# Side-chain substitutions in a minibinder against CutA

The binder covers a mixed surface on the bacterial divalent-cation tolerance protein CutA. One part is helical, with alanines and a leucine lying among charged side chains. Another is made of strands bearing aromatic rings and glutamates, and nearby loops add prolines and a tyrosine.

Target sequence: MNPPAPSQVLIALSTAPDEAAATAIARAMVEARVAACVNIVPQLRSIYRWRGRVEEAGEWLLLIKTAADRRTDLQRVLDELHPYEVPELVFIDVVDGLPAYLRWVLDETREGTPGTAA

Starting binder sequence: GEEEERILREAREEAKREAKKAKDEVEAYRASVKIFRRAMRELGLEIGPKLKNPLARAILRTAYEVGEEALEEKRREEEEQ

The predicted pose of the binder on its target:
């Protein structure tokens, strides 16, 4: 069995329109083992352009700790639960970290809910 | 208007029905999102990038609030049996 490669852990960033959506999405991700942990950060101010106008919205930030091999399933969970037409989802490489923490993230994203083993 | 109120009423009724099928809060919320998407299609409303439309927010909020209440009622009934 090969040892884990560096950067097998990713940070994903997404946002939610309110606390209820953020909580439901975060719980679904952890329960499905597509994330080991999700931090929910309230009071995010988003400034963006839409149809030629600069707009502002209040949001909740989802800071998601996951494994690189879970990206596709994580996107599927988000697509099923996210109320936006085009949800924000980007992935950031983790270049280093406490080994025990990184292993914990990998271990917690291995076993999915019933039906994950195909 | 009358169309918006009908759609909200229908969303409440559907959320209650779907919550009875749901195993937990995540499944109830998943159903709420499906209800929300259908309602937006019926109204021909654009969701937009951040869900700023007040009616869209109200539809989503209503669906999951009613769904959560229905799930709680289902759990109480099952405990009484």
């Amino acid at each position: 069995m090969n040892p884990p490669a560096p950067s097998q852990v990713l940070i994903a960033l997404s946002t939610a329109p309110d606390e209820a959506a953020a909580t439901a999405i975060a719980r679904a991700m952890v329960e499905a083992r597509v994330a080991a942990c999700v931090n929910i950060v309230p009071q995010l101010r988003s400034i963006y352009r839409w149809r030629g106008r600069v707009e502002e919205a209040g949001e909740w930030l989802l800071l998601i700790k996951t494994a690189a091999d879970r990206r596709t399933d994580l996107q599927r969970v988000l697509d099923e639960l996210h109320p936006y037409e085009v949800p924000e989802l980007v992935f950031i490489d983790v270049v280093d970290g406490l080994p025990a923490y990184l292993r914990w993230v990998l271990d917690e994203t291995r076993e999915g809910t019933p039906g994950t083993a195909a | 208007g009358e169309e918006e109120e009908r759609i909200l009423r229908e969303a409440r009724e559907e959320a209650k029905r779907e919550a009875k099928k749901a195993k937990d809060e995540v499944e109830a919320y998943r159903a709420s999102v499906k209800i929300f998407r259908r309602a937006m299609r019926e109204l021909g409303l654009e969701i937009g990038p951040k869900l700023k439309n007040p009616l869209a927010r109200a539809i989503l909020r209503t669906a999951y609030e009613v769904g959560e209440e229905a799930l709680e009622e289902k759990r109480r009934e099952e405990e009484e049996q």

The 81-residue minibinder sets its second and third helices against the target's helices and loops, while the loop between those two helices reaches the strands. All structures and effects described here come from computational prediction, and none has been measured. Each round ranks a variant against the parent, meaning the best design so far.

Round 1. In the computational screen, changing glycine 48 to lysine and lysine 50 to phenylalanine is predicted to weaken binding greatly. In the parent's loop, Gly48 only grazes the target, but Lys50 lies against target Tyr48, Ala57 and Tyr84 and forms a salt bridge with Glu59. The variant cannot be placed reliably. Losing that charge pair is a plausible cause, though losing glycine's flexibility may also matter.

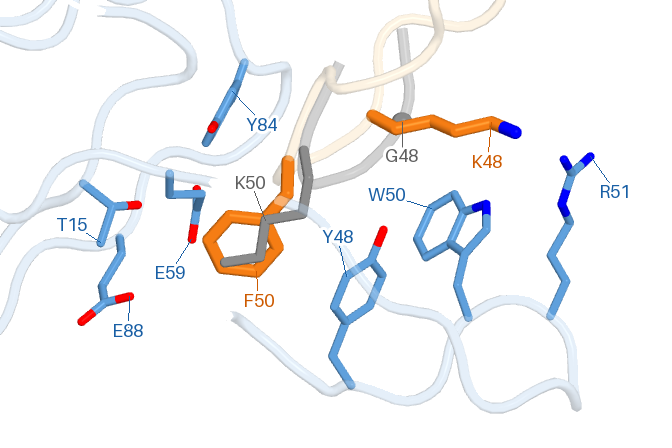
Glycine 48 to lysine and lysine 50 to phenylalanine, laid onto the parent's pose, with old side chains gray, new ones orange, and target residues including Tyr48, Trp50 and Glu59 blue. These views use one predicted model apiece and draw its polar contacts as dashes; a bond that most other predictions lack is treated as absent in the text.

Round 2. Changing proline 49 to valine and lysine 52 to isoleucine seems to diminish predicted affinity sharply. The binder's Pro49 rests on target Tyr48 and Trp50, whereas its Lys52 only brushes the strands. Proline stiffens a loop and fits well against aromatic rings, but the variant has no dependable pose and neither substitution can be singled out.

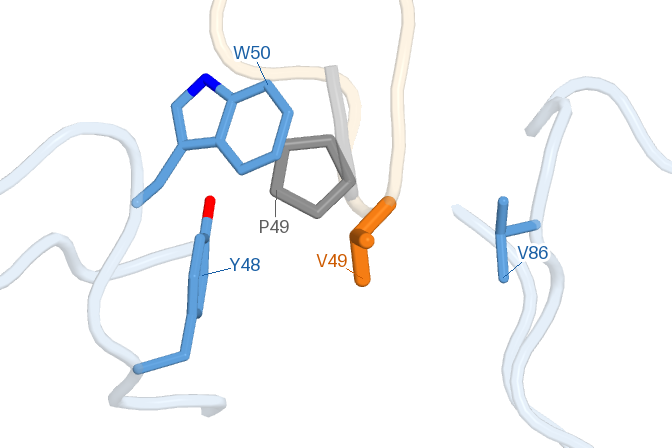
Proline 49 to valine, beside target Tyr48, Trp50 and Val86.

Round 3. With arginine 37 changed to lysine, the modelled association seems to hold. Arg37, in the binder's second helix, donates hydrogen bonds to the backbone of target Asp79 and His82. Lysine keeps the His82 bond and leans on target Pro83, apparently an even trade. The parent stays as it is.

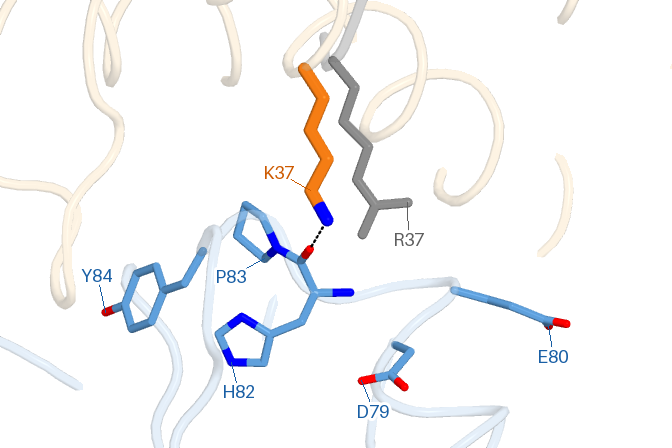
Arginine 37 to lysine, near target Asp79, His82 and Pro83.

Round 4. Changing arginine 37 to lysine together with leucine 60 to methionine yields a binder predicted to be tighter. Lys37 behaves as before, and Met60, in the third helix, touches target Pro83 as leucine did. Since Lys37 alone is neutral, the gain probably depends on methionine, whose flexible chain may let the interface settle differently. Elsewhere, binder Arg57 gains a hydrogen bond to the backbone of target Gly58, and binder Asp24 no longer sits close to the like-charged target Glu31, though some helical packing is lost. Both substitutions are carried forward.

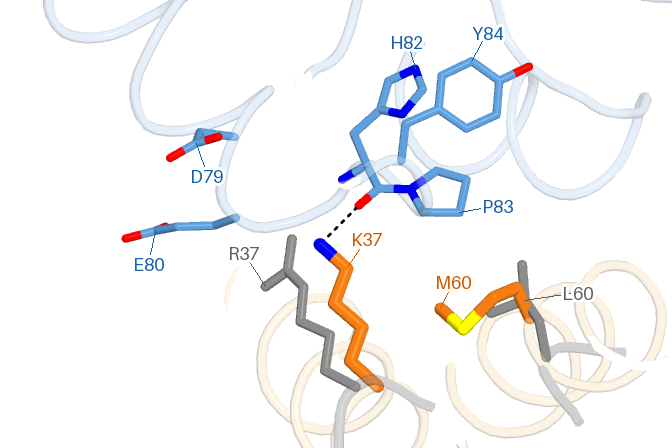
Arginine 37 to lysine and leucine 60 to methionine, with target His82, Pro83 and Tyr84.

Round 5. In the screen, changing glutamate 46 to arginine and leucine 51 to aspartate is predicted to weaken binding. In the binder's loop, Glu46 pairs with target Arg51, and arginine exchanges that salt bridge for simple contact with target Glu85. Binder Leu51 covers target Pro83 and Tyr84, where aspartate finds no lasting partner. Either the charge reversal or the lost nonpolar packing could be responsible, and neither substitution is kept.

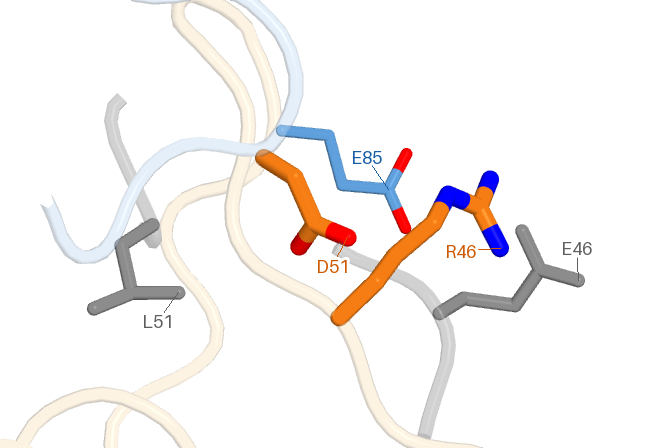
Glutamate 46 to arginine and leucine 51 to aspartate, with target Glu85 and the old binder laid onto the new pose.

Round 6. Changing valine 33 to aspartate seems to diminish computed affinity severely. Val33, in the binder's second helix, sits against target Leu81, and the variant has no trustworthy placement. The likely reason is the cost of stripping water from a carboxylate and pressing it against a leucine, which offers nothing to satisfy the charge.

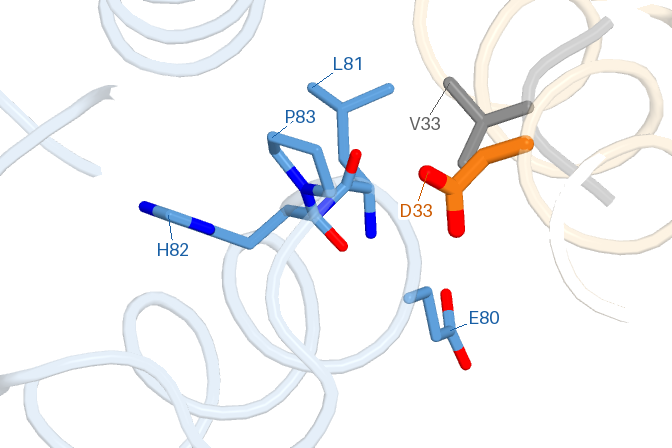
Valine 33 to aspartate, near target Glu80, Leu81 and Pro83.

Round 7. With valine 33 changed to tyrosine and proline 49 to aspartate, the predicted association seems to deteriorate badly. Two nonpolar contacts are altered at once, one with target Leu81 and the other with target Tyr48 and Trp50, and no convincing complex emerges. Tyrosine may be too bulky for the first site and aspartate too polar for the second, but their effects cannot be separated.

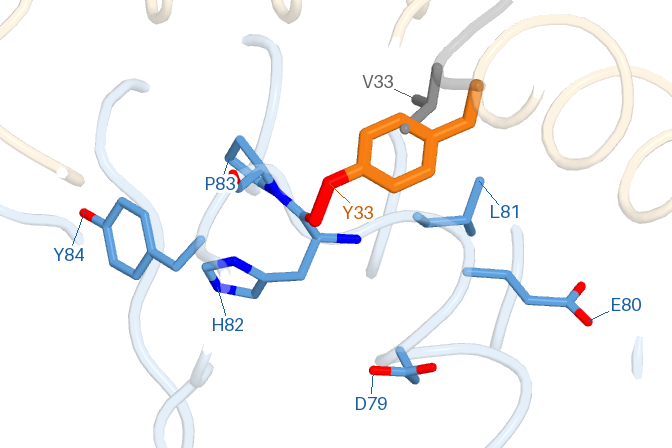
Valine 33 to tyrosine, with target Leu81, His82 and Pro83.

Round 8. Changing lysine 50 to arginine yields a binder predicted to match the parent. Arginine preserves the salt bridge with target Glu59 and the packing against Tyr48, Ala57 and Tyr84, while giving up Ser46. Both side chains have a long stem and a positive tip, which probably explains why one can stand in for the other. The parent retains lysine.

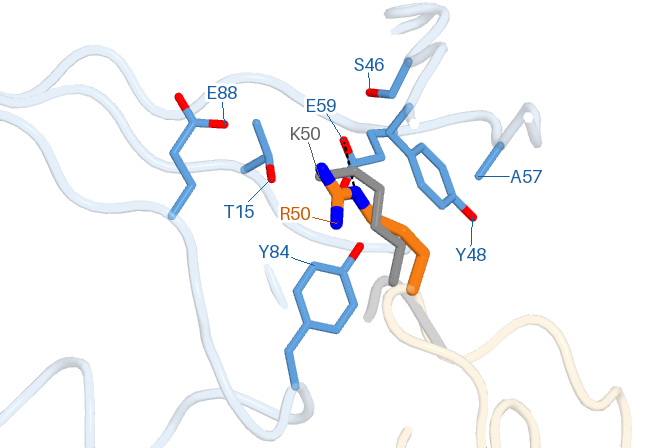
Lysine 50 to arginine, among target Ser46, Tyr48, Glu59 and Tyr84.

Round 9. In the screen, changing lysine 50 to methionine is predicted to weaken binding greatly, and the binder's position becomes uncertain. This is an informative comparison, because methionine resembles lysine's unbranched stem but lacks its charge. It suggests that nonpolar contact with the target's tyrosines is insufficient without a partner for target Glu59.

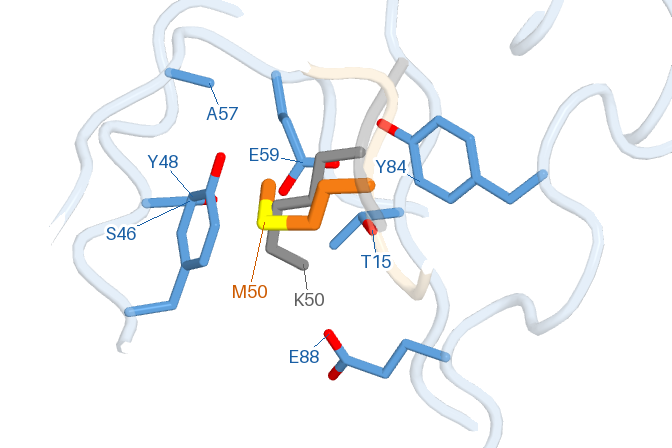
Lysine 50 to methionine, among target Tyr48, Ala57, Glu59 and Tyr84.

Round 10. Changing tyrosine 29 to histidine seems to leave predicted affinity intact. From the binder's second helix, Tyr29 contacts target Ala24 and Leu81, while the smaller histidine reaches only Ala24. The full tyrosine ring therefore appears dispensable, although histidine brings no clear advantage and is not adopted.

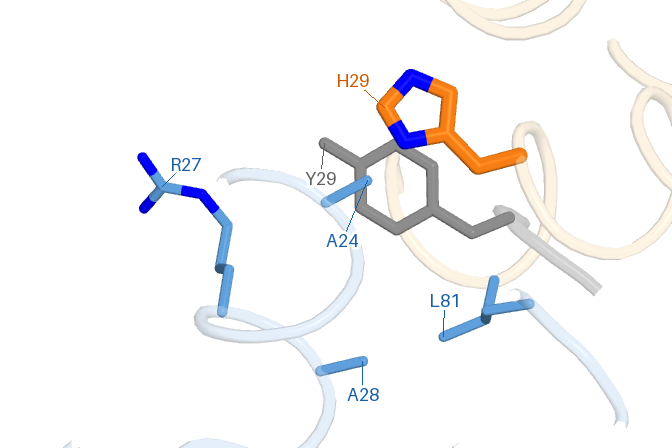
Tyrosine 29 to histidine, facing target Ala24, Ala28 and Leu81.

Round 11. With tyrosine 64 changed to phenylalanine, the modelled association seems to deteriorate. Tyr64, in the binder's third helix, lies across target Ala20, Ala21 and Ala24 and hydrogen bonds to the backbone of Leu81. Phenylalanine still packs, trading target Ala20 for Pro83, but cannot make that bond. The hydroxyl probably anchors the ring, and tyrosine stays.

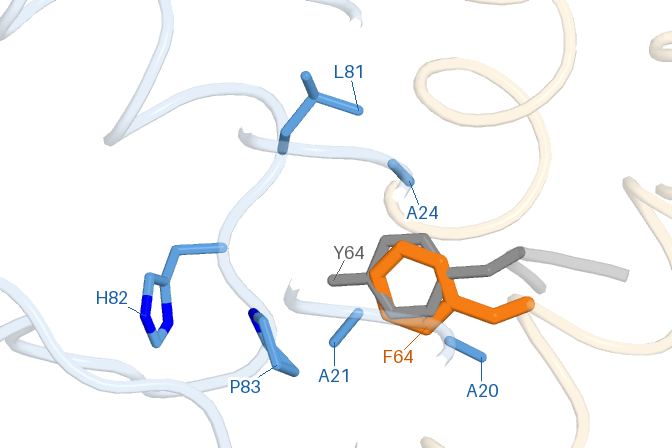
Tyrosine 64 to phenylalanine, with target Ala20, Ala21, Ala24 and Leu81.

Round 12. Changing lysine 50 to isoleucine yields a binder predicted to be far looser, with no well-defined pose. Isoleucine is short, branched and uncharged, so it presumably can neither follow lysine's path along target Tyr48 and Tyr84 nor pair with Glu59.

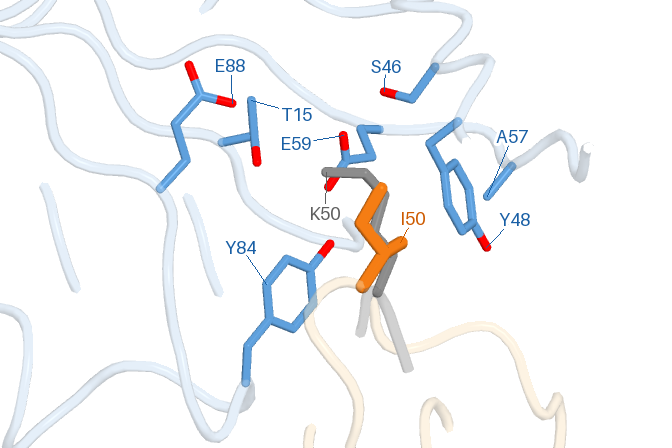
Lysine 50 to isoleucine, near target Tyr48, Glu59 and Tyr84.

Round 13. In the screen, changing tyrosine 29 to tryptophan and lysine 37 to histidine is predicted to weaken binding greatly. The variant cannot be positioned with confidence. Tryptophan may crowd target Ala24 and Leu81, where tyrosine fits, and histidine may fall short of the target His82 backbone that lysine reaches. Either could account for the loss.

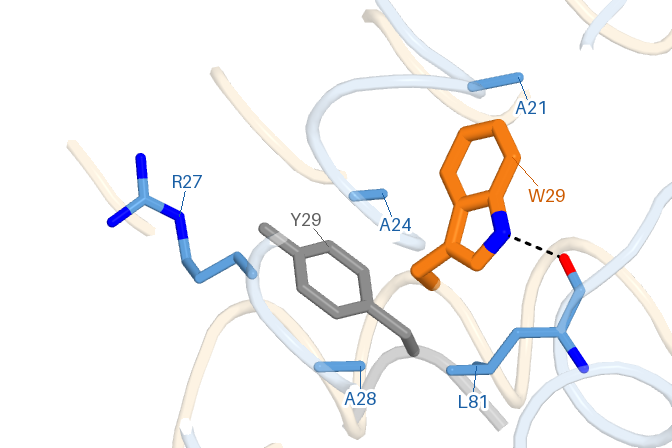
Tyrosine 29 to tryptophan, facing target Ala21, Ala24 and Leu81.

Round 14. Changing tyrosine 29 to leucine seems to enhance predicted affinity. Leucine keeps the contact with target Leu81 and loses the one with Ala24, so local contacts alone do not explain the gain. In the binder's loop, however, Lys52 now forms a salt bridge with target Glu55, bonds to the backbone of Glu56 and rests on Ala57. A compact aliphatic side chain may let the whole binder seat better. This variant becomes the parent.

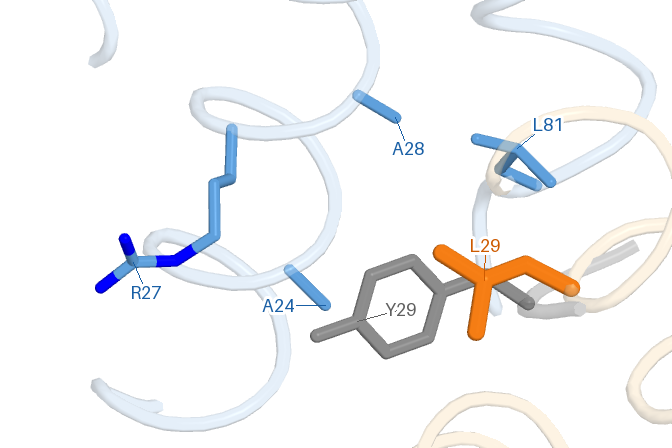
Tyrosine 29 to leucine, facing target Ala24, Arg27, Ala28 and Leu81.

Round 15. With lysine 50 changed to proline, the computed association seems to deteriorate sharply, and no reliable arrangement of the two chains remains. Proline cannot supply lysine's salt bridge to target Glu59 and has little reach toward Ser46, Ala57 or Tyr84. Its ring may also force the loop backbone out of shape.

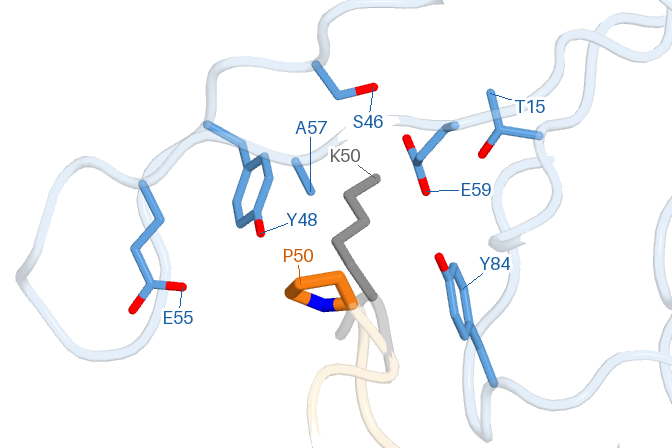
Lysine 50 to proline, near target Ser46, Tyr48, Glu59 and Tyr84.

Round 16. Changing lysine 52 to leucine yields a binder expected to be much looser. Lysine's interactions with target Glu55, Glu56 and Ala57 disappear, and leucine makes no consistent contact in their place. Binder Leu29, Pro49 and Lys50 also lose some packing. This acidic stretch of strand appears to prefer a positive partner, which may help steady the rest of the interface.

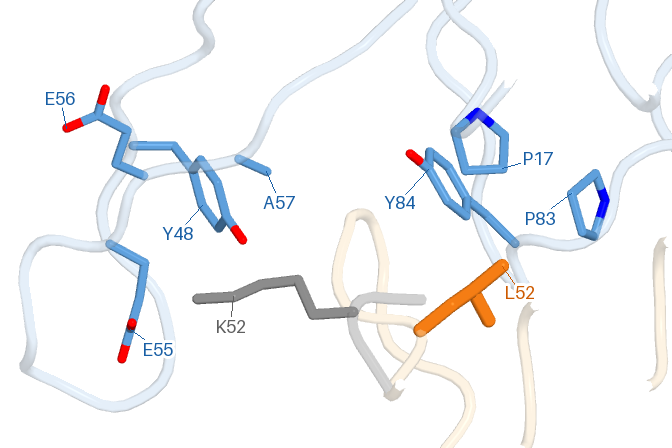
Lysine 52 to leucine, beside target Glu55, Glu56 and Ala57.

Round 17. In the screen, changing glutamate 25 to leucine is predicted to strengthen binding. Glu25, in the binder's second helix, pairs with target Arg27 in the starting design, but in the present parent it lies near the like-charged target Glu31. Leucine instead nestles against target Arg27, Ala28 and Glu31, and binder Leu29 gains contact with target Ala24. The benefit probably combines relief of repulsion with new packing, since even charged residues have nonpolar stems. The substitution is carried forward.

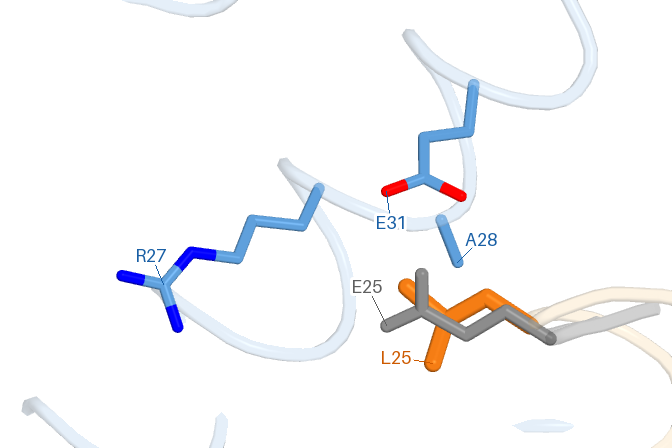
Glutamate 25 to leucine, with target Arg27, Ala28 and Glu31.

Round 18. Changing lysine 50 to proline and leucine 51 to alanine seems to diminish predicted affinity. Of lysine's contacts, Pro50 retains only target Tyr48, while Ala51 keeps target Tyr84 but loses Pro17 and Pro83. The shorter side chains probably give up too much packing along with the salt bridge. The drop is milder than for proline alone in round 15, but the parents differ, so alanine cannot be credited with softening it. Neither substitution is kept.

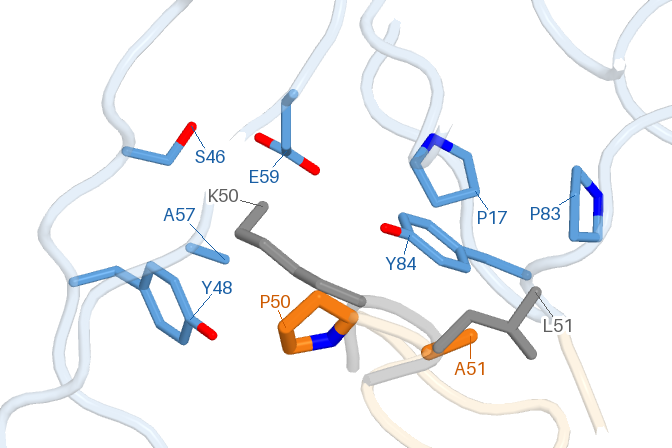
Lysine 50 to proline and leucine 51 to alanine, with target Pro17, Tyr48, Glu59, Pro83 and Tyr84.

The best design in the series is the variant from round 17, which carries glutamate 25 to leucine, tyrosine 29 to leucine, arginine 37 to lysine and leucine 60 to methionine. It ranks far above the start, and its interface is predicted with confidence.

Final binder sequence: GEEEERILREAREEAKREAKKAKDLVEALRASVKIFKRAMRELGLEIGPKLKNPLARAIMRTAYEVGEEALEEKRREEEEQ

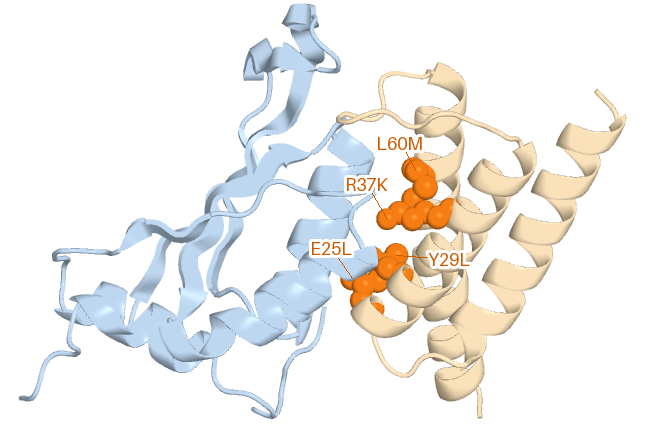
The whole final complex, with the target pale blue, the binder pale orange and the side chains that differ from the start as orange spheres.

Against the helices of CutA, the predictions favor modestly sized aliphatic side chains: leucine at binder positions 25 and 29 and valine at 33, together covering target Ala24, Ala28 and Leu81. They also favor methionine at 60 against target Pro83, lysine or arginine at 37 to reach the backbone of target His82, and tyrosine at 64, whose hydroxyl can bond to the backbone of target Leu81. Acidic residues at 25 or 33 are best avoided. Large rings, namely tryptophan at 29 and tyrosine at 33, are also suspect, though each appears only alongside another substitution.

Against the strands, the predictions favor long, positive side chains: lysine or arginine at binder position 50 for target Glu59, and lysine at 52 for target Glu55. Every variant that removes either charge ranks below its parent, usually far below. On the weaker evidence of paired substitutions, they also favor keeping binder Glu46 opposite target Arg51, Pro49 against the target's aromatic rings, and Leu51 over target Pro83 and Tyr84.